Researcher: The target is muconolactone Delta-isomerase from Actinomycetes, with the sequence MRFHVRMDVHLPPDLDPQTRDDLITTEKAYSQDLQRAGKWPHIWRIVGEYANFSVLDVESNDELHQILSALPLFPYMKIHVTPLATHPSDVNASP

The starting minibinder is QDEDEELTEEEEEEVAEAAETNPALGILLGSYLKAKREAKGSEAASIIFKAHRRDMLRILRKLQ

Predicted starting complex, target first:
Amino acid sequence: MRFHVRMDVHLPPDLDPQTRDDLITTEKAYSQDLQRAGKWPHIWRIVGEYANFSVLDVESNDELHQILSALPLFPYMKIHVTPLATHPSDVNASP
Amino acid sequence: QDEDEELTEEEEEEVAEAAETNPALGILLGSYLKAKREAKGSEAASIIFKAHRRDMLRILRKLQ
């Protein structure tokens, strides 16, 4: 099942710099593990914002929520989820 | 058996103690424990275990 996910990150300005760096480093490594596992096939920077557009490919709503709620930066995120279906105009879809 | 995915009891105690003064460890430990409780045998839970265990131990070694 594929989902478009927008993640906006709002770190507190008074967050301890070492804590911020540890969370950002862990977030990157965690997301890369999921990408390598095929669960997070696309991630793009939203130009000019500390935010991303992503596509996740998972087995259920529960798996998606589990992945998102386990993000190290989750306490500082606003997340918007849009479920996706196959579009009949996709060149890889049946005629 | 490959039990390298989970913290040992000793490691968990060390992380929990350090988390009292390190918010990043607190967040990671909370996420790790939730995954451990909710989804044994799930592919997502396995990825969460491995990632958060690795990073908690990395942070813990940096503090020592």

Modeller: All structures and effects of edits here are inferred from computed predictions, not measured.

Researcher: Would H52W leave the binder binding the target any differently from the starting design, our reference?

Modeller: Yes, the prediction is much weaker binding. H52, on the binder's third helix, rests against target Y30 and P72 and hydrogen-bonds to the backbone of target A70. With tryptophan there, no reliable bound arrangement emerges. The larger ring probably cannot fit while preserving that bond.

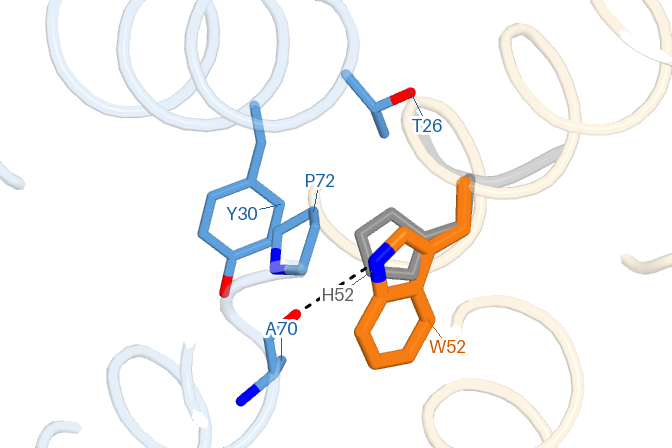
H52W beside target T26, Y30, A70 and P72, with the old side chain gray, the new one orange and target residues blue. Dashes in these pictures mark polar contacts in a single prediction; the text counts only contacts that most of the models share.

Researcher: Does A51S help or hurt?

Modeller: It helps predicted binding. Serine keeps alanine's contact with target Y30 and adds a hydrogen bond to target D33. A small hydroxyl seems well suited to this spot between an aromatic ring and a carboxylate. This design becomes the reference.

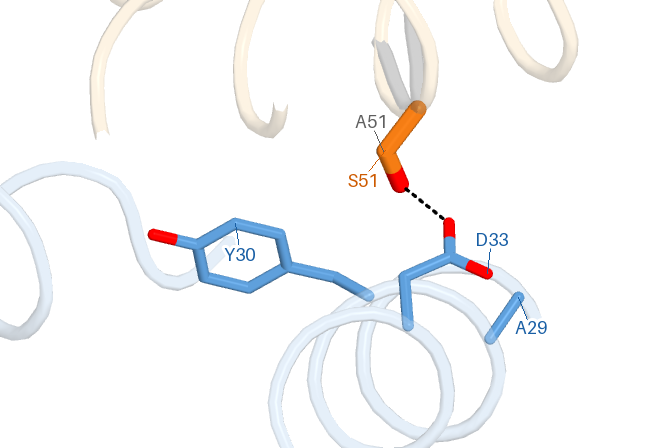
A51S with target A29, Y30 and D33.

Researcher: Would the K62E variant be a stronger or a weaker candidate for binding the target?

Modeller: Neither; it is predicted to be about equivalent. Near the end of helix 3, a salt bridge to target D22 gives way to neighbouring negative charges, and binder I47 loses contact with target K39. The bridge apparently contributes little. The reference keeps K62.

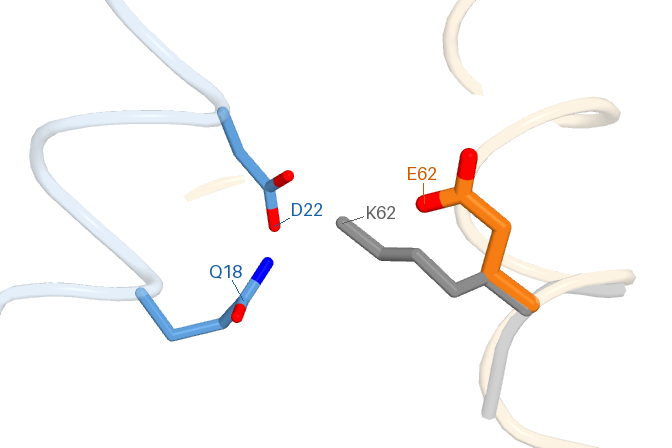
K62E with target Q18 and D22.

Researcher: Could R58K+K62H give the binder a tighter hold on the target?

Modeller: No, the modelled hold stays similar, and neither edit is kept. Binder R58 only grazes target T25 and T26, while K62 pairs with target D22. Neither replacement makes a lasting contact, again suggesting that this salt bridge is dispensable.

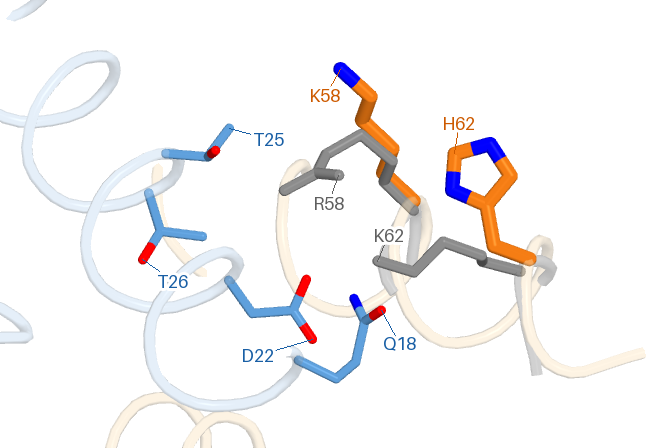
R58K+K62H with target Q18, D22, T25 and T26.

Researcher: Would I48D bind any differently from the reference?

Modeller: Yes, it is expected to bind far more weakly. I48 on helix 3 nestles among target Y30, Q66 and A70, whereas the aspartate design has no dependable placement. Putting a charge where a hydrophobic side chain fits probably sacrifices packing and costs the carboxylate its surrounding water.

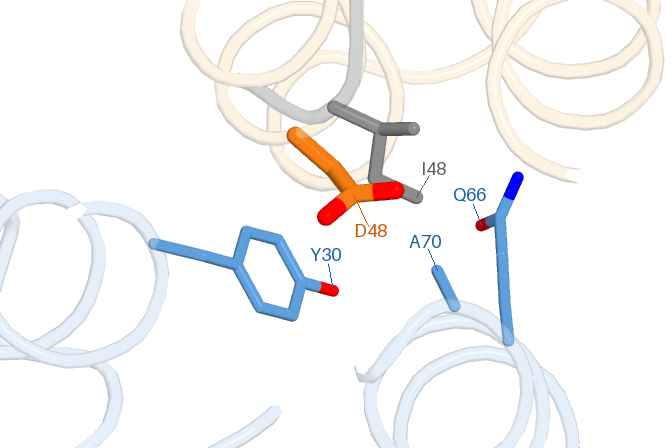
I48D laid onto the earlier design's pose, with target Y30, Q66 and A70.

Researcher: Does A24R help or hurt?

Modeller: It hurts predicted binding badly. A24, on the binder's second helix, lies against target L23. With arginine, the complex cannot be modelled with confidence, perhaps because there is too little room for a long, charged side chain.

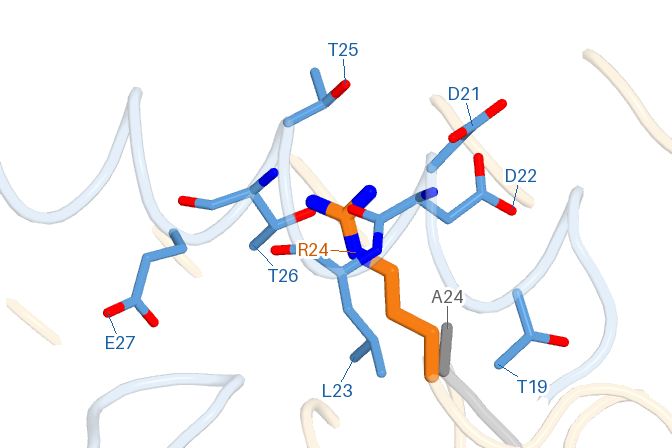
A24R laid onto the earlier design's pose, with target residues including T19, D22, L23 and T26.

Researcher: Would R54S make a stronger or a weaker candidate?

Modeller: A much weaker one, the prediction suggests. R54 on helix 3 forms a salt bridge with target D33, while serine finds no stable partner. Binder H52 also shifts its packing from target P72 to A70. Arginine's reach and charge appear to matter here, so salt bridges are not all equally expendable.

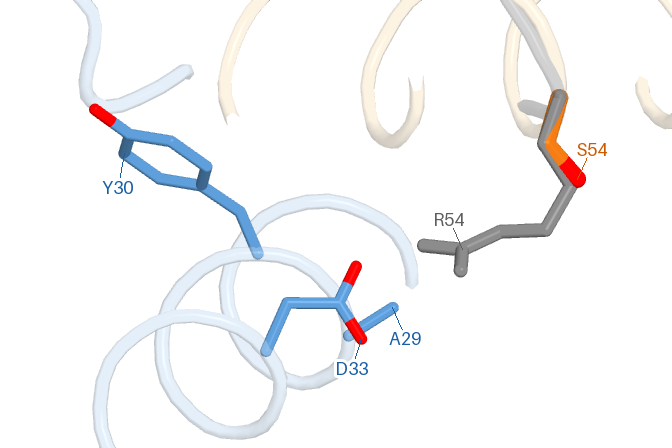
R54S with target A29, Y30 and D33.

Researcher: Could A24T tighten the binder's hold?

Modeller: No, the computed hold is about the same, so A24 stays. Threonine retains the contact with target L23, touches target D22 and hydrogen-bonds to the backbone of target T19, while binder I47 loses target K39. The position seems to tolerate a modest increase in size, though the added contacts bring no net gain.

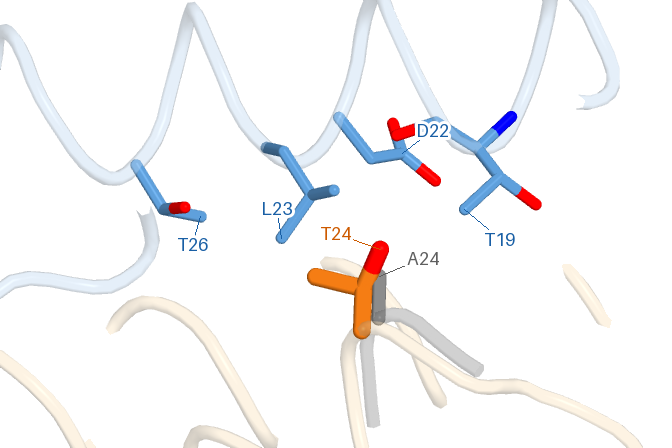
A24T with target T19, D22, L23 and T26.

Researcher: Would I59W change how well the binder binds?

Modeller: Yes, predicted binding is far weaker. I59 on helix 3 leans on target D22, and with tryptophan the binder has no convincing position on the target. The bulky ring may hold the helix away from that surface.

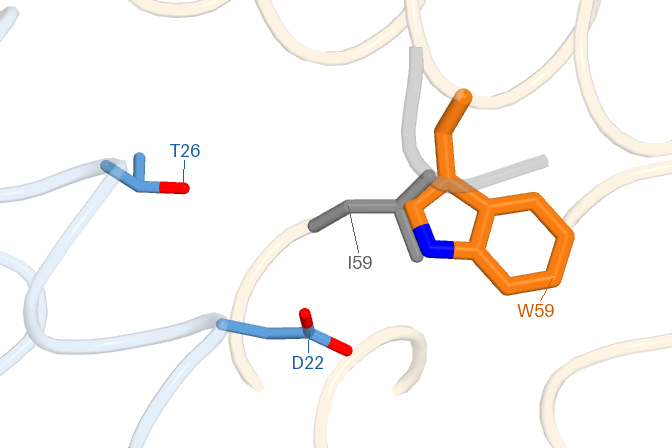
I59W with target D22 and T26.

Researcher: Does I27Y help or hurt?

Modeller: It hurts, according to the prediction. I27 on helix 2 contacts target L23 and P72. Tyrosine leaves L23, lies against target L71 and P72, and hydrogen-bonds to the target backbone at S69 and L71. Meanwhile, binder L28 and H52 both lose target P72. The new bonds apparently fail to repay the disturbed packing.

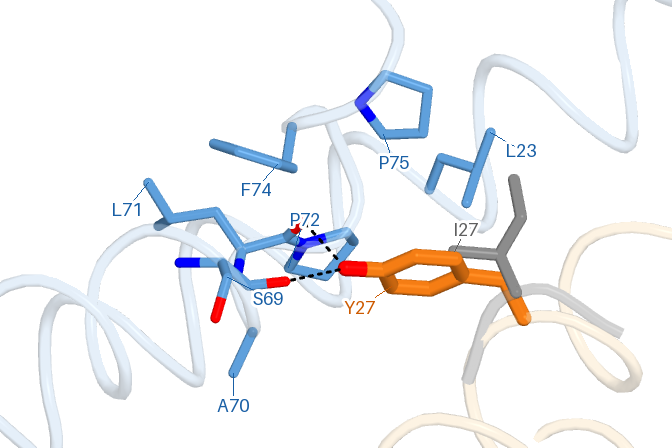
I27Y with target residues including L23, S69, L71 and P72.

Researcher: Would L28A be a stronger or a weaker candidate?

Modeller: Far weaker, as modelled. L28 on helix 2 spans target T26 and P72, and trimming it to alanine leaves no trustworthy bound structure. Leucine probably fills a space that a methyl group cannot.

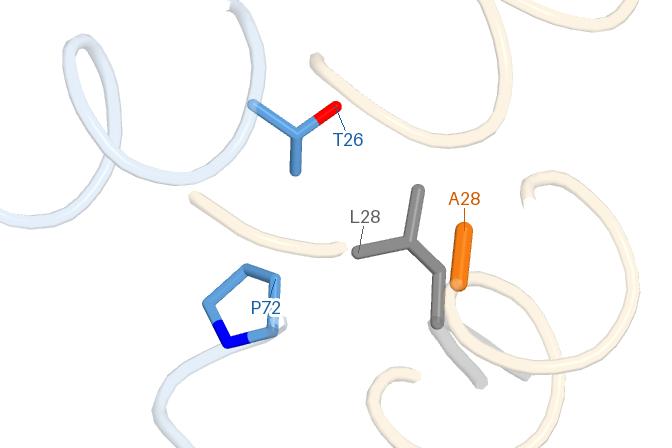
L28A with target T26 and P72.

Researcher: Could S31F give a tighter hold?

Modeller: No, the predicted hold is looser. S31 on helix 2 just brushes target A70. Phenylalanine reaches target A70, L71 and P72, but binder I27 loses its own contact with P72, and binder E43 comes near the similarly charged target E59. The ring may gain its contacts by displacing a neighbour.

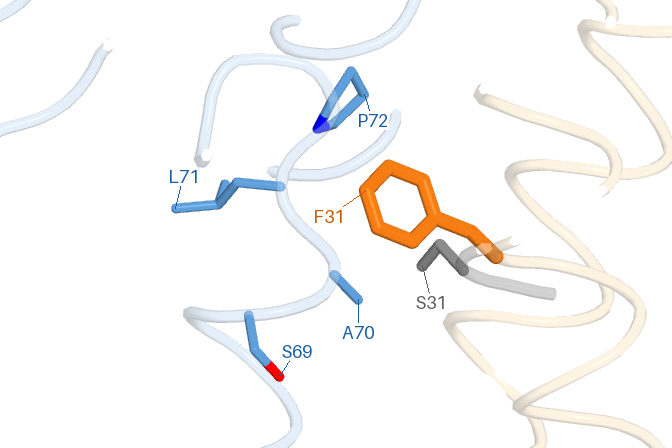
S31F with target S69, A70, L71 and P72.

Researcher: Would D55S bind any differently from the reference?

Modeller: Yes, more strongly in the prediction. Both aspartate and serine sit against target T26 from helix 3, so the contacts alone don't explain it. A small neutral group may be easier to shield from water than a carboxylate. D55S joins A51S in the reference.

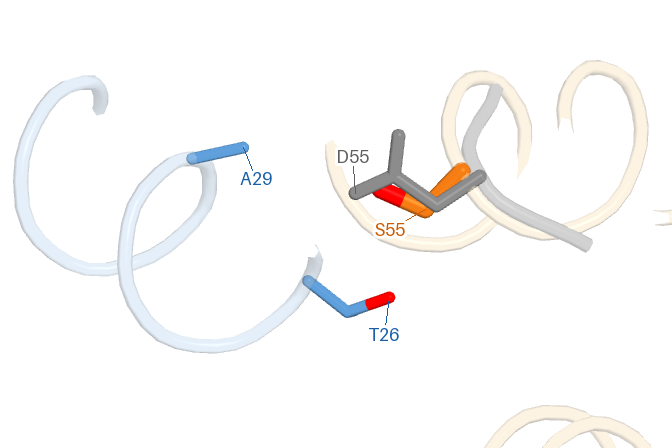
D55S with target T26 and A29.

Researcher: Does V15I help or hurt?

Modeller: Neither; predicted binding barely moves, and V15 stays. The position is on the binder's first helix, where neither of these similar side chains consistently meets the target.

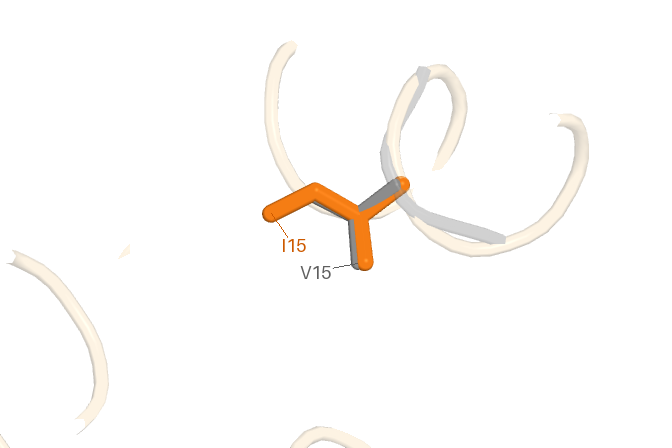
V15I, with no target residue close enough to be drawn.

Researcher: Would R58L make a stronger or a weaker candidate?

Modeller: Neither; it seems equivalent in the prediction, so R58 remains. Arginine's glancing contact with target T25 and T26 disappears, and leucine establishes nothing in its place. As with the lysine substitution, this helix 3 position looks peripheral.

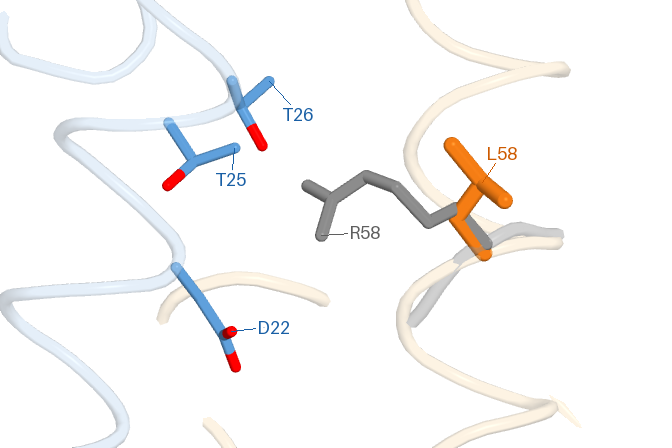
R58L with target D22, T25 and T26.

Researcher: Could P23G+K62R give the binder a tighter hold?

Modeller: Yes, a tighter hold is predicted, and both edits enter the reference. At the start of helix 2, P23's packing against target T19 becomes a hydrogen bond from the G23 backbone, plausibly because glycine has the amide hydrogen that proline lacks. R62 preserves the salt bridge to target D22. That same aspartate gains a hydrogen bond from binder N22 and contact with binder A24, while binder H52 moves its packing from target P72 to A70. Neither edit appears alone, so the credit cannot be assigned.

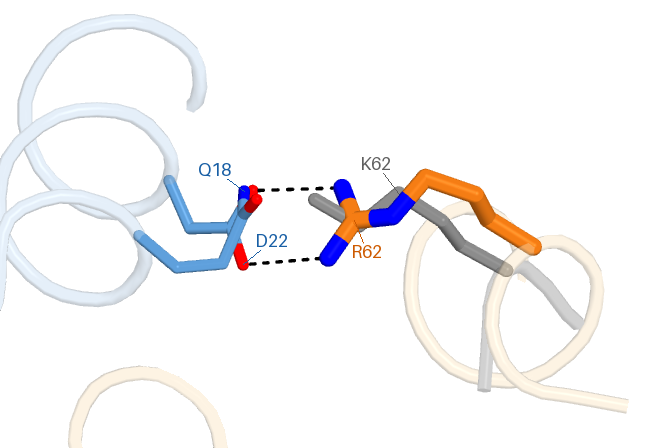
K62R with target Q18 and D22.

Researcher: Would A39R leave the binder binding any differently?

Modeller: Yes, it is predicted to bind more strongly and becomes the reference. Neither alanine nor arginine at this helix 2 position keeps contact with the target, so the contacts offer no explanation.

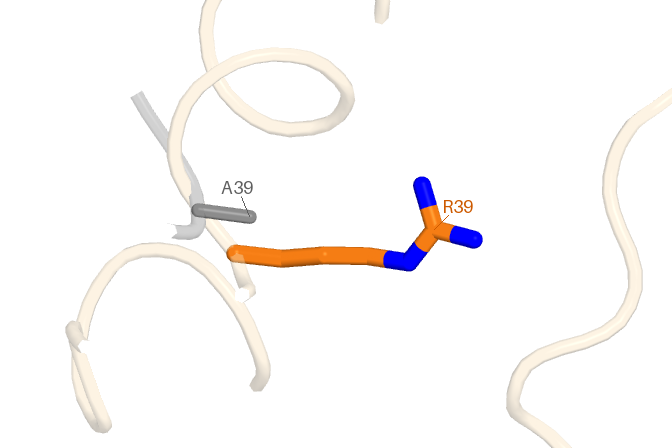
A39R, with no target residue close enough to be drawn.

Researcher: Does D2E help or hurt?

Modeller: It hurts predicted binding, so D2 stays. Neither acidic side chain engages the target from the binder's N-terminal loop, and the contacts leave the loss unexplained.

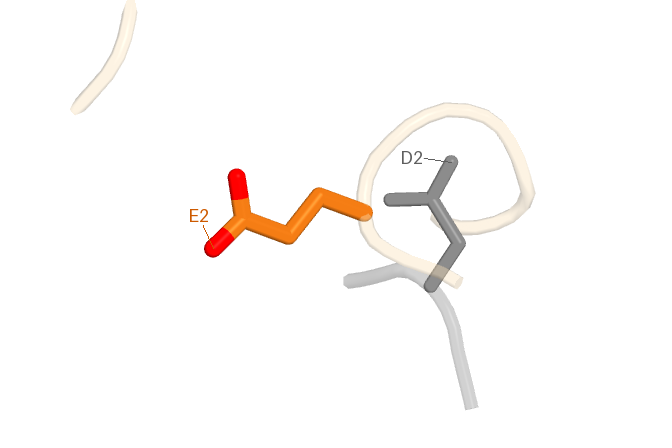
D2E, with no target residue close enough to be drawn.

Researcher: Which design is best overall?

Modeller: P23G+A39R+A51S+D55S+K62R, which is predicted to bind far better than the starting design and has a confidently modelled interface. Its sequence is QDEDEELTEEEEEEVAEAAETNGALGILLGSYLKAKRERKGSEAASIIFKSHRRSMLRILRRLQ

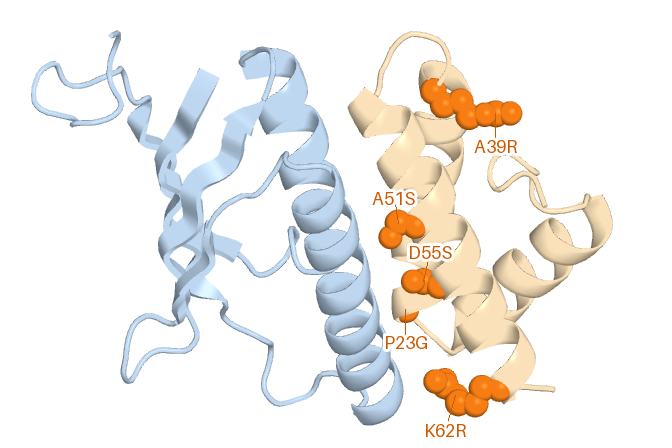
The whole final complex, with the target pale blue, the binder pale orange and side chains that differ from the start as orange spheres.

Researcher: What does this target want from a binder?

Modeller: The predictions favor closely fitted hydrophobic side chains on two helices. On binder helix 2, A24 and I27 meet target L23, and L28 meets target T26. On helix 3, I48 fits among target Y30, Q66 and A70, and I59 rests on target D22. Binder A44 against target E63 and I67, and binder I47 against target L34 and K39, extend that surface, though no edit tests them.

Among polar groups, they favor histidine at binder position 52 for the backbone of target A70, serine at 51 and arginine at 54 for target D33, and a small neutral serine at 55 beside target T26. Binder G23 and R62 are favored as a pair, facing target T19 and D22, although position 62 is otherwise tolerant, as are 15 and 58. The preferences for binder R39 and D2 have no evident basis in contacts.

The predictions argue against large aromatics at binder positions 27, 31, 52 and 59, a long charged side chain at 24, an acidic one at 48, and shortening L28 or R54. Extra contacts seem to be worth little when they disturb the packing already in place.